The starting design is a 125-residue nanobody that lays its CDR2 and CDR3 loops across the strands and adjoining loops of a bacterial DUF4279 domain-containing protein. All structures and binding effects here are computed, not measured, and may be mistaken.

Target: MSKWSRRRPPHGQRSNRSAQRPATRRLVAVLRVALQRWPHIMSAQSCGSAASLRFCGDDLDPDELTRLLGCQTTKSERKGEEIVDKGTGNKRTARSGGWRLSAERREPGDFDAQISEIFDRLTDDLNIWQDLTSRFRADVFCGLFMEEGNEGISLSNETLQKLAERGLTIAFDIYDGSDA

Starting nanobody: QVQLQESGGGLVQAGGSLRLSCAASGRTFSTLIMGWYRQAPGKEREFVATIFWLGSTRYADSVKGRFTISRDNAKNTVYLQMNSLKPEDTAVYYCAAFAWEDDPDSGFPRQFSYWGQGTQVTVSS

Co-folded model of the target and the binder:
């Protein structure tokens, strides 16, 4: 197991975050604080993001999901299927069925754009969504790669509504820069 | 599995420059976060620089302004340009790759870390 899988104390106090900005940067910081706009502050701080729609379940048939959702999957498998990693040749047996659709990476991070990208490729039929999310575990899984150990990100009310009406949770895997 | 091969290490006088290269194979390079780490004798491996998929970079404070990480996706290669070298930069430098993927078996993400064999950089005073 590599060190990357272990949780470590936040490094921000001993890394780039602890680097004191010279006095010249204080003039810029004063201007930013005076604006006090939530969206501007939060959108300026993440290094990158990834987002994927995921379905998982033992009875999952990827061809059914592709038909009902209306889009080819980024990656899928059936339970029990032998999967060969194209890059390594390593084999494994799928322990469950899965269907995933990934958005393009973003730098800086932008989950609203990534989630919109995903849903724009898929059916708007909420009956299909409610059927599938009642039958399978489903979420939008988000990787957030922060520049600083103390950054924020936001989701618009439109994004939150789209997730909720489709029966989707959102899940985060967050890297605070010290884990890079 | 991603395979990483470093090159470009060697002996250089303080104030000099070196450029390290790391060739990657075995997985789509454009989806990897690439980085450089180093380990001096008797010390833990430490972060040097990272470059993200679209070119965003991060640096350790000790190298900021002197080192530049870059990537060439067409050549599946990441570089570390090291300028104004100091004796304390002496270390084995490791190329690293990080893949972030959804886990098809568990429905949870998997993160894979891959490491090169390392290349020695020695900065003489």
């Amino acid at each position: 197991m590599s060190k990357w899988s272990r949780r470590r104390p936040p490094h921000g106090q001993r890394s780039n975050r602890s680097a004191q900005r010279p006095a010249t940067r204080r003039l810029v910081a004063v201007l930013r604080v005076a604006l006090q706009r939530w969206p501007h502050i939060m959108s300026a701080q993440s290094c990158g993001s990834a987002a994927s729609l995921r379905f998982c379940g033992d009875d999952l048939d990827p061809d059914e999901l592709t038909r009902l959702l209306g889009c080819q999957t980024t990656k899928s498998e059936r339970k029990g299927e032998e999967i060969v990693d194209k890059g390594t040749g390593n084999k494994r047996t799928a322990r469950s069925g899965g269907w995933r659709l990934s958005a393009e990476r973003r730098e800086p991070g932008d989950f609203d754009a990534q989630i919109s990208e995903i849903f724009d490729r898929l059916t708007d039929d909420l009956n299909i969504w409610q059927d599938l999310t009642s039958r399978f575990r489903a979420d939008v899984f988000c990787g957030l790669f922060m520049e600083e150990g103390n950054e924020g990100i936001s989701l618009s009310n439109e994004t939150l509504q789209k997730l909720a009406e489709r029966g989707l949770t959102i899940a985060f895997d967050i890297y605070d820069g010290s884990d890079a | 599995q991603v395979q990483l091969q470093e090159s470009g290490g060697g002996l250089v006088q303080a104030g000099g420059s070196l450029r390290l290269s790391c060739a990657a194979s075995g997985r789509t390079f454009s989806t990897l976060i690439m980085g450089w780490y180093r380990q001096a004798p008797g010390k833990e491996r430490e972060f040097v620089a990272t470059i993200f998929w679209l070119g965003s970079t991060r640096y350790a404070d000790s190298v900021k302004g002197r080192f530049t990480i870059s990537r060439d996706n067409a050549k599946n290669t990441v570089y570390l340009q090291m300028n104004s070298l100091k004796p304390e930069d002496t270390a084995v430098y490791y190329c690293a790759a990080f893949a972030w993927e959804d886990d098809p078996d568990s429905g949870f993400p998997r993160q894979f870390s891959y490491w090169g064999q390392g290349t020695q950089v020695t900065v003489s005073s």

Numbering runs sequentially along each chain, not by an antibody scheme. The binder's Phe52 through Ser56 gather around target Glu107, while its Trp100 rests on a patch that includes target Phe141 and Phe145.

## Mutant 1

Binder Arg58 hydrogen-bonds to the backbone of target Gly177, while Pro104 and Gln111 touch target Arg92 and Tyr175, respectively. What does R58N+P104D+Q111I do?

Result: It is predicted to be tolerated, with little net change, and the start remains the running best. In a shifted pose, Asn58 meets target Glu147 and Ile111 adds target Phe145, but Asp104 has no lasting partner. Gains and losses may cancel.

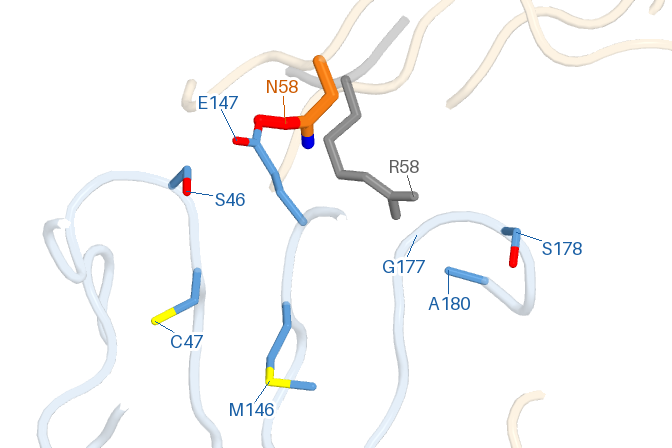
R58N near target Ser46, Glu147 and Gly177, with the old side chain gray, the new one orange and target residues blue. Here and below, any dashes link polar atoms that lie close in one sampled model; the text counts only contacts that most of the models share.

## Mutant 2

Binder Ser106 makes no regular contact, and Pro109 leans on target Phe141. How does S106T+P109W fare?

Result: The pair is predicted to be damaging. No reliable pose emerges, so contacts cannot explain the decline or assign it to either mutation.

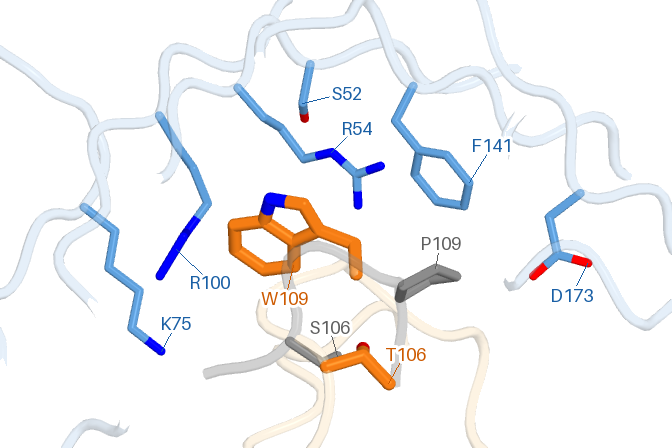
S106T+P109W with target Ser52, Arg54 and Phe141.

## Mutant 3

What if R58N alone replaces the binder arginine that bonds to target Gly177?

Result: This mutation is predicted to be damaging. Asn58 touches target Glu147, the pose shifts, and binder Trp100 loses its backbone hydrogen bond to target Arg105. In this setting, the shorter side chain apparently gains too little in return.

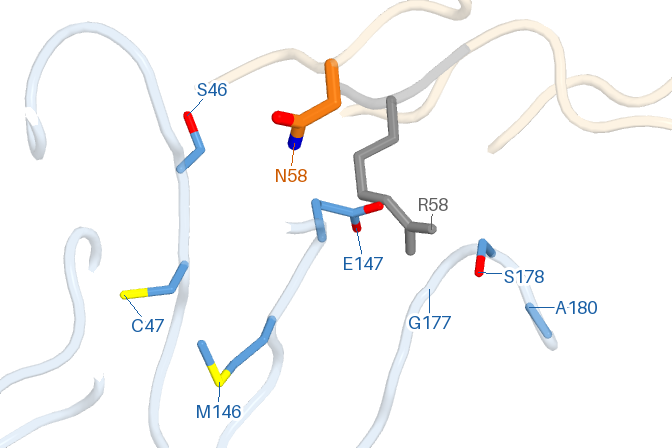
R58N beside target Glu147, Gly177 and Ser178.

## Mutant 4

Binder Arg58, Pro109 and Gln111 contact target Gly177, Phe141 and Tyr175, respectively. What comes of R58N+P109W+Q111I?

Result: The combination is predicted to be highly advantageous and becomes the running best. The pose shifts, and Asn58 hydrogen-bonds to the backbone of target Ser46. Trp109 spans target Ser52, Arg54 and Phe141, while Ile111 lies against target Phe145 and Tyr175 and bonds through its backbone to target Asp173.

Greater nonpolar coverage of the aromatic patch probably helps. Each mutation has already appeared without benefit, however, which suggests that they depend on one another.

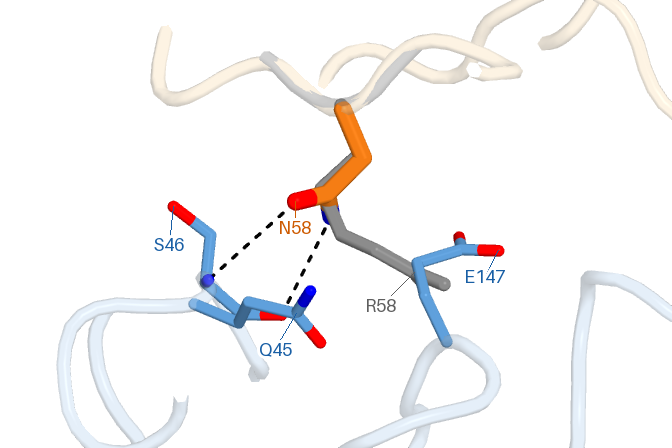
R58N with target Gln45, Ser46 and Glu147, the old binder laid onto the new pose.

## Mutant 5

Binder Trp53 covers target Gly48, Ser49, Arg105 and Glu107, Asp102 pairs with target Arg100, and binder Asp105 now lacks a steady partner. What follows from W53E+D102E+D105M?

Result: The mutant is predicted to be severely damaging. It docks differently, with Glu53 and Glu102 forming salt bridges to target Arg105 and Arg92, respectively, and Met105 unengaged. New charge pairs may be poor compensation for a broad aromatic surface.

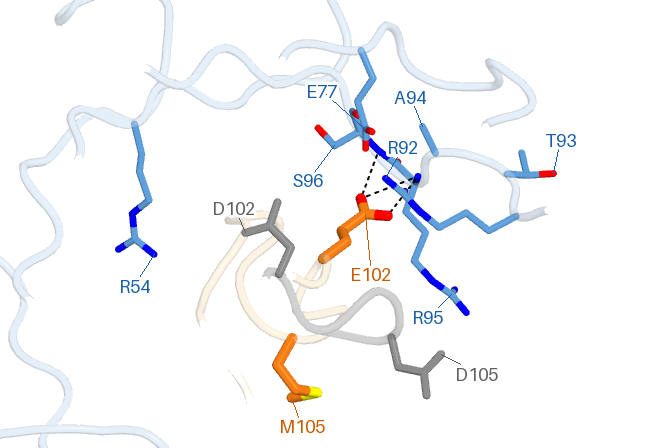
D102E+D105M near target Glu77, Arg92 and Arg95.

## Mutant 6

Binder Thr57 grazes target Ser46, and Gly107 grazes target Arg54. What is the effect of T57I+G107R?

Result: It is predicted to be strongly damaging. The binder cannot be placed with confidence, so crowding or repulsion between the new arginine and target Arg54 is only a guess.

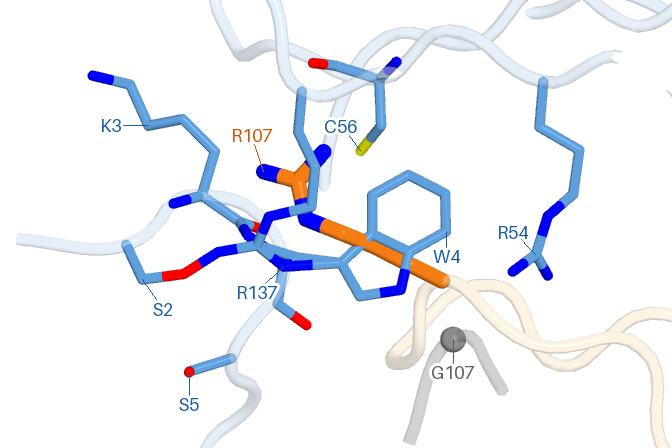
G107R laid onto the earlier design's pose, near target Trp4, Arg54 and Arg137.

## Mutant 7

Binder Gly55 brushes target Glu107, while Phe98 sits against target Phe145 and Tyr175. How does G55D+F98V compare?

Result: Together they are predicted to be very damaging. Val98 keeps target Phe145 but trades Tyr175 for Trp4, and Asp55 still only skims target Glu107. Losing a ring, restricting a glycine's backbone or bringing two acids together could each contribute.

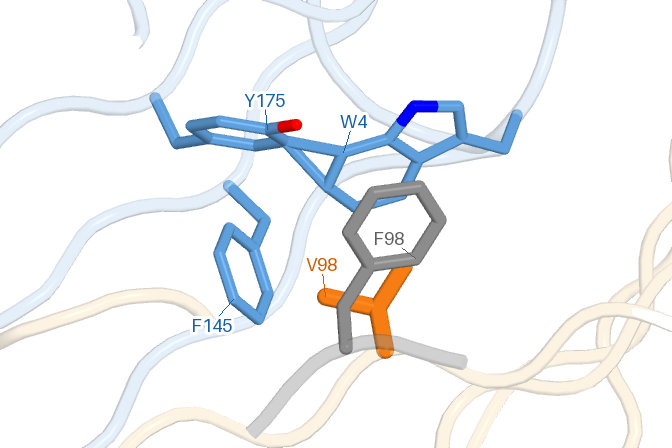
F98V among target Trp4, Phe145 and Tyr175.

## Mutant 8

Binder Phe112 rests on target Arg17. What happens when F112D puts an acid there?

Result: The swap is predicted to be heavily damaging. Asp112 forms no salt bridge or other stable contact, and in the shifted pose binder Trp100 stops packing against target Asp173. Aspartate may unsettle CDR3, though the contacts leave the cause uncertain.

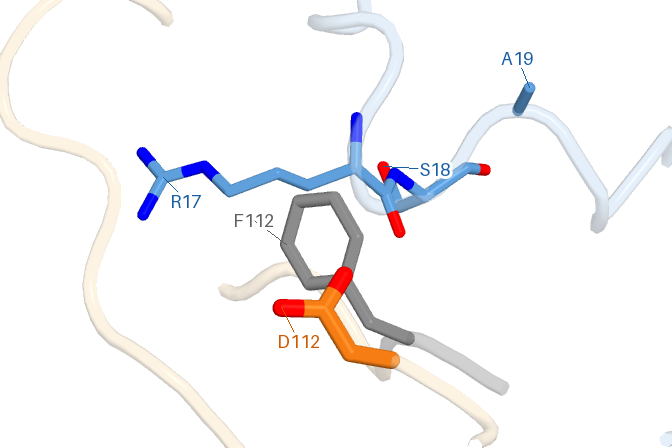
F112D beside target Arg17, Ser18 and Ala19.

## Mutant 9

With binder Ser106 unengaged and Phe112 still on target Arg17, what does S106T+F112K bring?

Result: This pair is predicted to be advantageous and joins the running best. Neither new residue holds a target contact, but the pose shifts and binder Thr50 moves from target Phe145 to Glu147. The benefit may be indirect, through loop shape, and cannot be credited to either mutation alone.

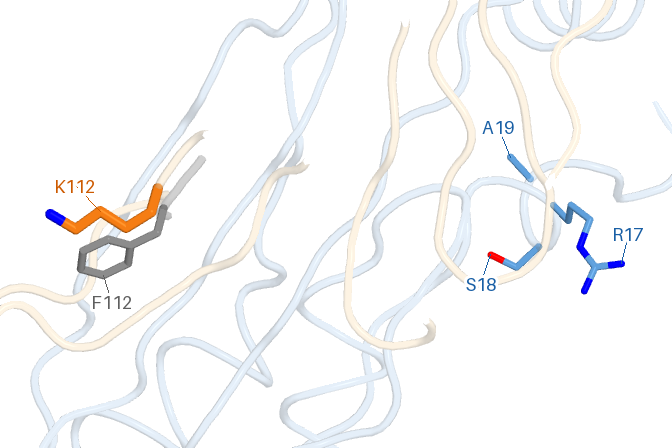
F112K beside target Arg17, Ser18 and Ala19.

## Mutant 10

Binder Gly55 scarcely reaches target Glu107. What about G55N, which adds an uncharged side chain?

Result: It is predicted to be severely damaging. Asn55 gains nothing, while binder Phe47 and Phe52 lose target Ser178 and Ser46, respectively. This loop may need glycine's small size or backbone freedom, which would also fit the mutant containing G55D.

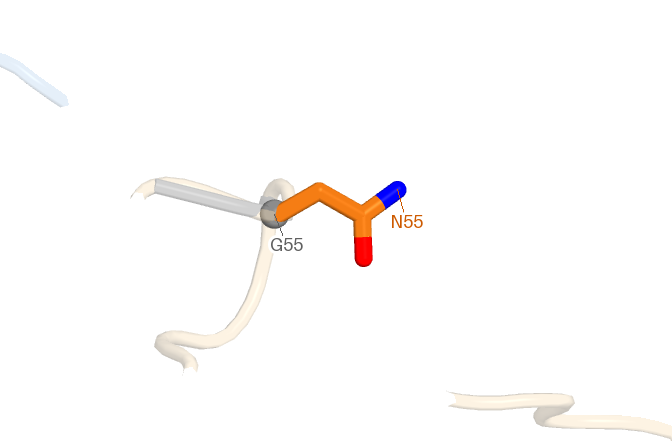
G55N, the old binder laid onto the new pose, with no target residue close enough to draw.

## Mutant 11

Binder Gly26 and Arg110 lightly touch target Gly87 and Asp173, respectively. Where does G26F+R110E lead?

Result: The mutations are predicted to be highly damaging. Phe26 finds no lasting partner, Glu110 meets target Arg8, and binder Phe47 and Phe98 lose target Ser178 and Ala180. Reversing the charge near an acidic target residue may drive the shift, although G26F could share the blame.

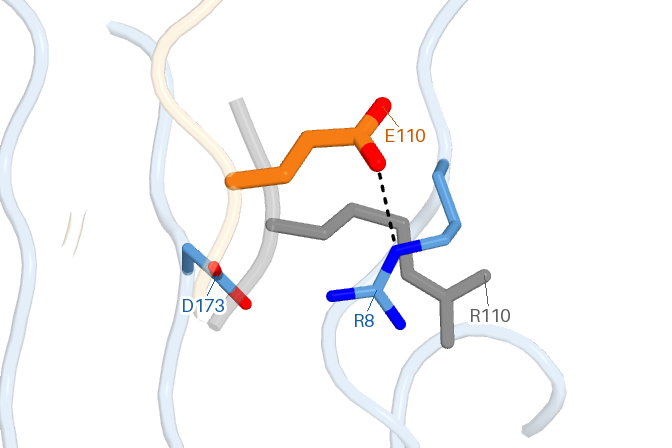
R110E with target Arg8 and Asp173.

## Mutant 12

Binder Phe52 and Trp53 together cover target Ser46 through Ser49, Arg105, Glu107 and Phe145, while Gly26 skims target Gly87. How does G26D+F52L+W53Y fare?

Result: The trio is predicted to be very damaging. Leu52 gains target Glu147 but loses Ser46 and Gly48, Tyr53 no longer reaches target Ser49, and Asp26 has no steady partner. Binder Ser56 and Asn58 also lose hydrogen bonds to target Glu107 and Ser46. The smaller CDR2 side chains probably fit this surface less snugly.

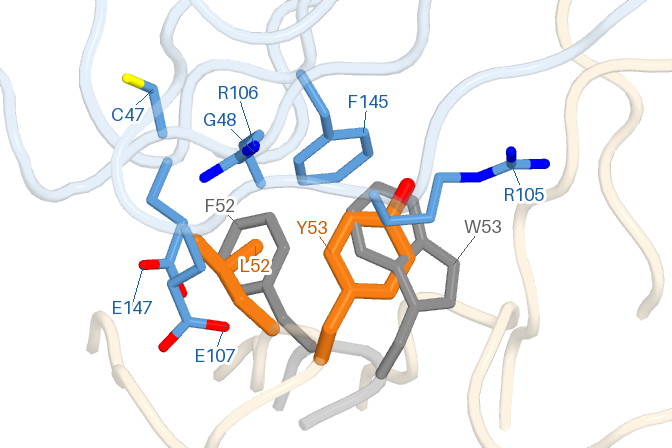
F52L+W53Y near target Gly48, Arg105, Glu107 and Phe145.

## Mutant 13

Binder Phe52 bridges target Ser46 through Gly48, Glu107 and Phe145, and Asp105 grazes target Arg95. What does F52H+D105Q do?

Result: This mutant is predicted to be strongly damaging. Histidine may be too small and polar to stand in for phenylalanine, but there is no dependable pose to support that idea.

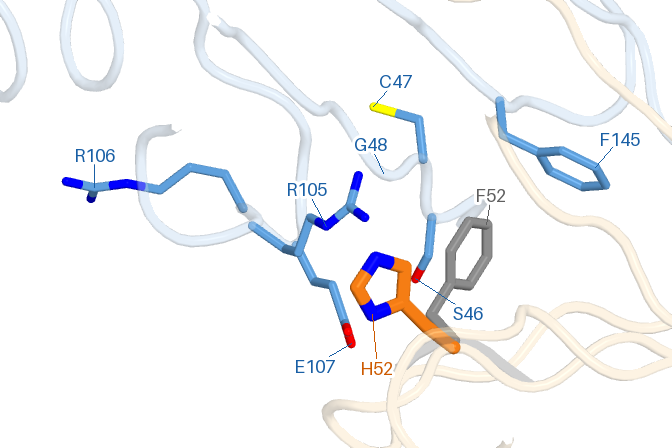
F52H laid onto the earlier design's pose, near target Cys47, Glu107 and Phe145.

## Mutant 14

What if F52Y adds a hydroxyl to that same binder ring, seated among target Cys47, Glu107 and Phe145?

Result: The addition is predicted to be severely damaging. Tyr52 hydrogen-bonds to the backbone of target Phe145 but leaves target Ser46, Cys47 and Glu107. Accommodating the hydroxyl seems to displace the ring, costing more than the bond returns.

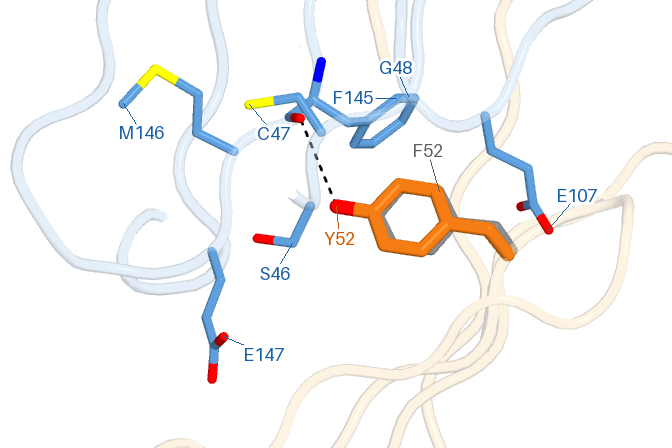
F52Y among target Ser46, Gly48, Glu107 and Phe145.

## Mutant 15

Binder Phe29, in CDR1, has no consistent contact with the target. What is the effect of F29I?

Result: It is predicted to be advantageous and is carried into the running best. Ile29 also stays off the target, and binder Asn58 stops packing against target Glu147. These contacts do not explain the gain.

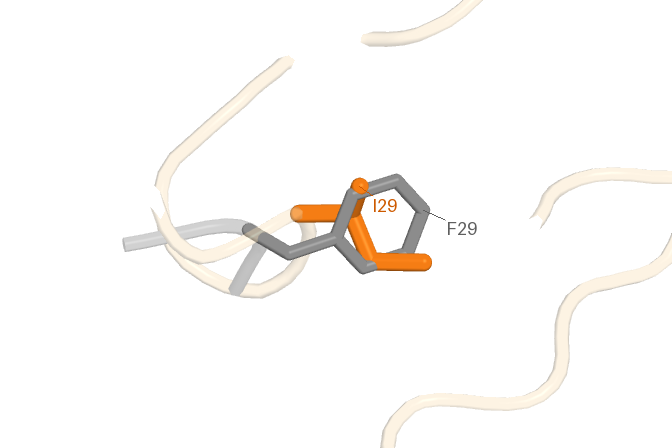
F29I, with no target residue near enough to draw.

## Mutant 16

Binder Trp53 lies across target Gly48, Ser49, Arg105 and Glu107, and Asn58 bonds to target Ser46 and Glu147. Binder Ile111 meets target Phe145, Asp173 and Tyr175. What comes of W53L+N58H+I111F?

Result: The set is predicted to be heavily damaging. His58 preserves the hydrogen bonds and adds one to target Gln45. However, Leu53 packs only against target Arg105, and Phe111 lacks the backbone bond to target Asp173. Those losses probably outweigh the gain.

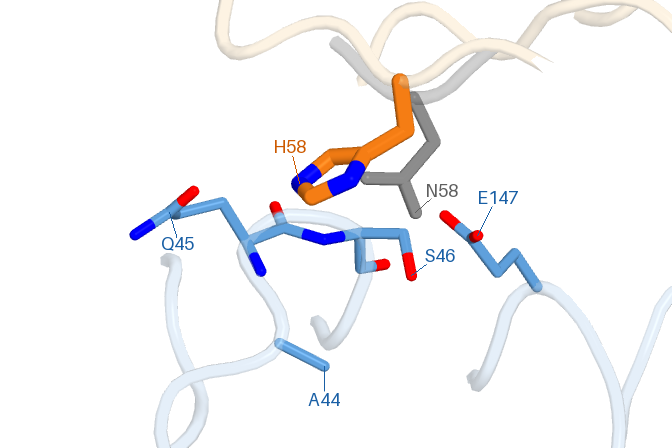
N58H with target Gln45, Ser46 and Glu147.

## Mutant 17

Binder Leu54 contacts target Glu107, and Phe98 touches target Phe145, Tyr175 and Ala180. How does L54K+F98L compare?

Result: The pair is predicted to be highly damaging. Lys54 adds a salt bridge to target Glu104, but Leu98 retains only target Tyr175 as the pose shifts. As with F98V, losing the ring is a plausible cause, though neither mutation is tested alone.

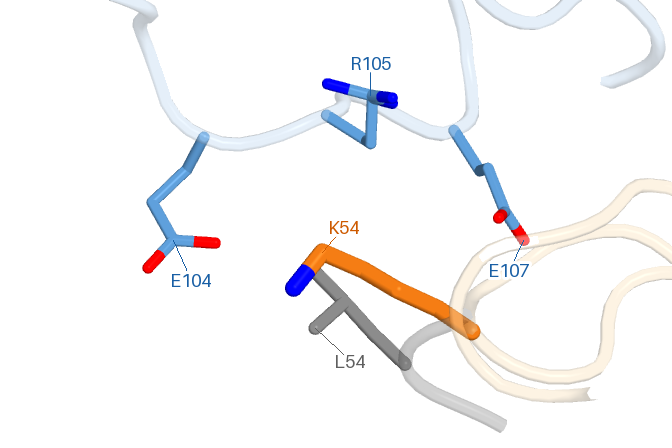
L54K near target Glu104, Arg105 and Glu107.

## What does this target want from a binder?

The best design overall carries F29I+R58N+S106T+P109W+Q111I+F112K, a set predicted to be highly advantageous over the start, with a confidently modelled interface.

Final nanobody: QVQLQESGGGLVQAGGSLRLSCAASGRTISTLIMGWYRQAPGKEREFVATIFWLGSTNYADSVKGRFTISRDNAKNTVYLQMNSLKPEDTAVYYCAAFAWEDDPDTGFWRIKSYWGQGTQVTVSS

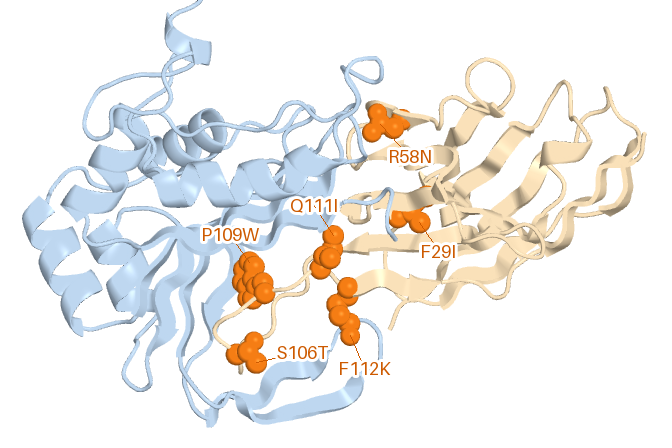
The whole final complex, with the target pale blue, the binder pale orange and side chains that differ from the start as orange spheres.

The predictions favor broad nonpolar coverage of target Phe141, Phe145 and Tyr175, supplied by the binder's aromatic Phe98, Trp100 and Trp109 and its branched Ile111. In CDR2 they favor phenylalanine at 52, tryptophan at 53 and glycine at 55, in a loop that hydrogen-bonds to target Glu107. Single mutations support the choices at 52 and 55, whereas the evidence at 53 and 98 comes from combinations.

Around this core, binder Asn58 bonds to target Ser46 and Glu147, though its predicted benefit appears only alongside Trp109 and Ile111. Binder Asp102 supplies an acid for target Lys75 and Arg100.

The predictions argue against shrinking the central aromatic side chains, adding a hydroxyl at binder position 52, replacing Gly55 or placing aspartate at 112. On this surface, they tend to favor keeping close packing over trading it for an extra salt bridge or hydrogen bond.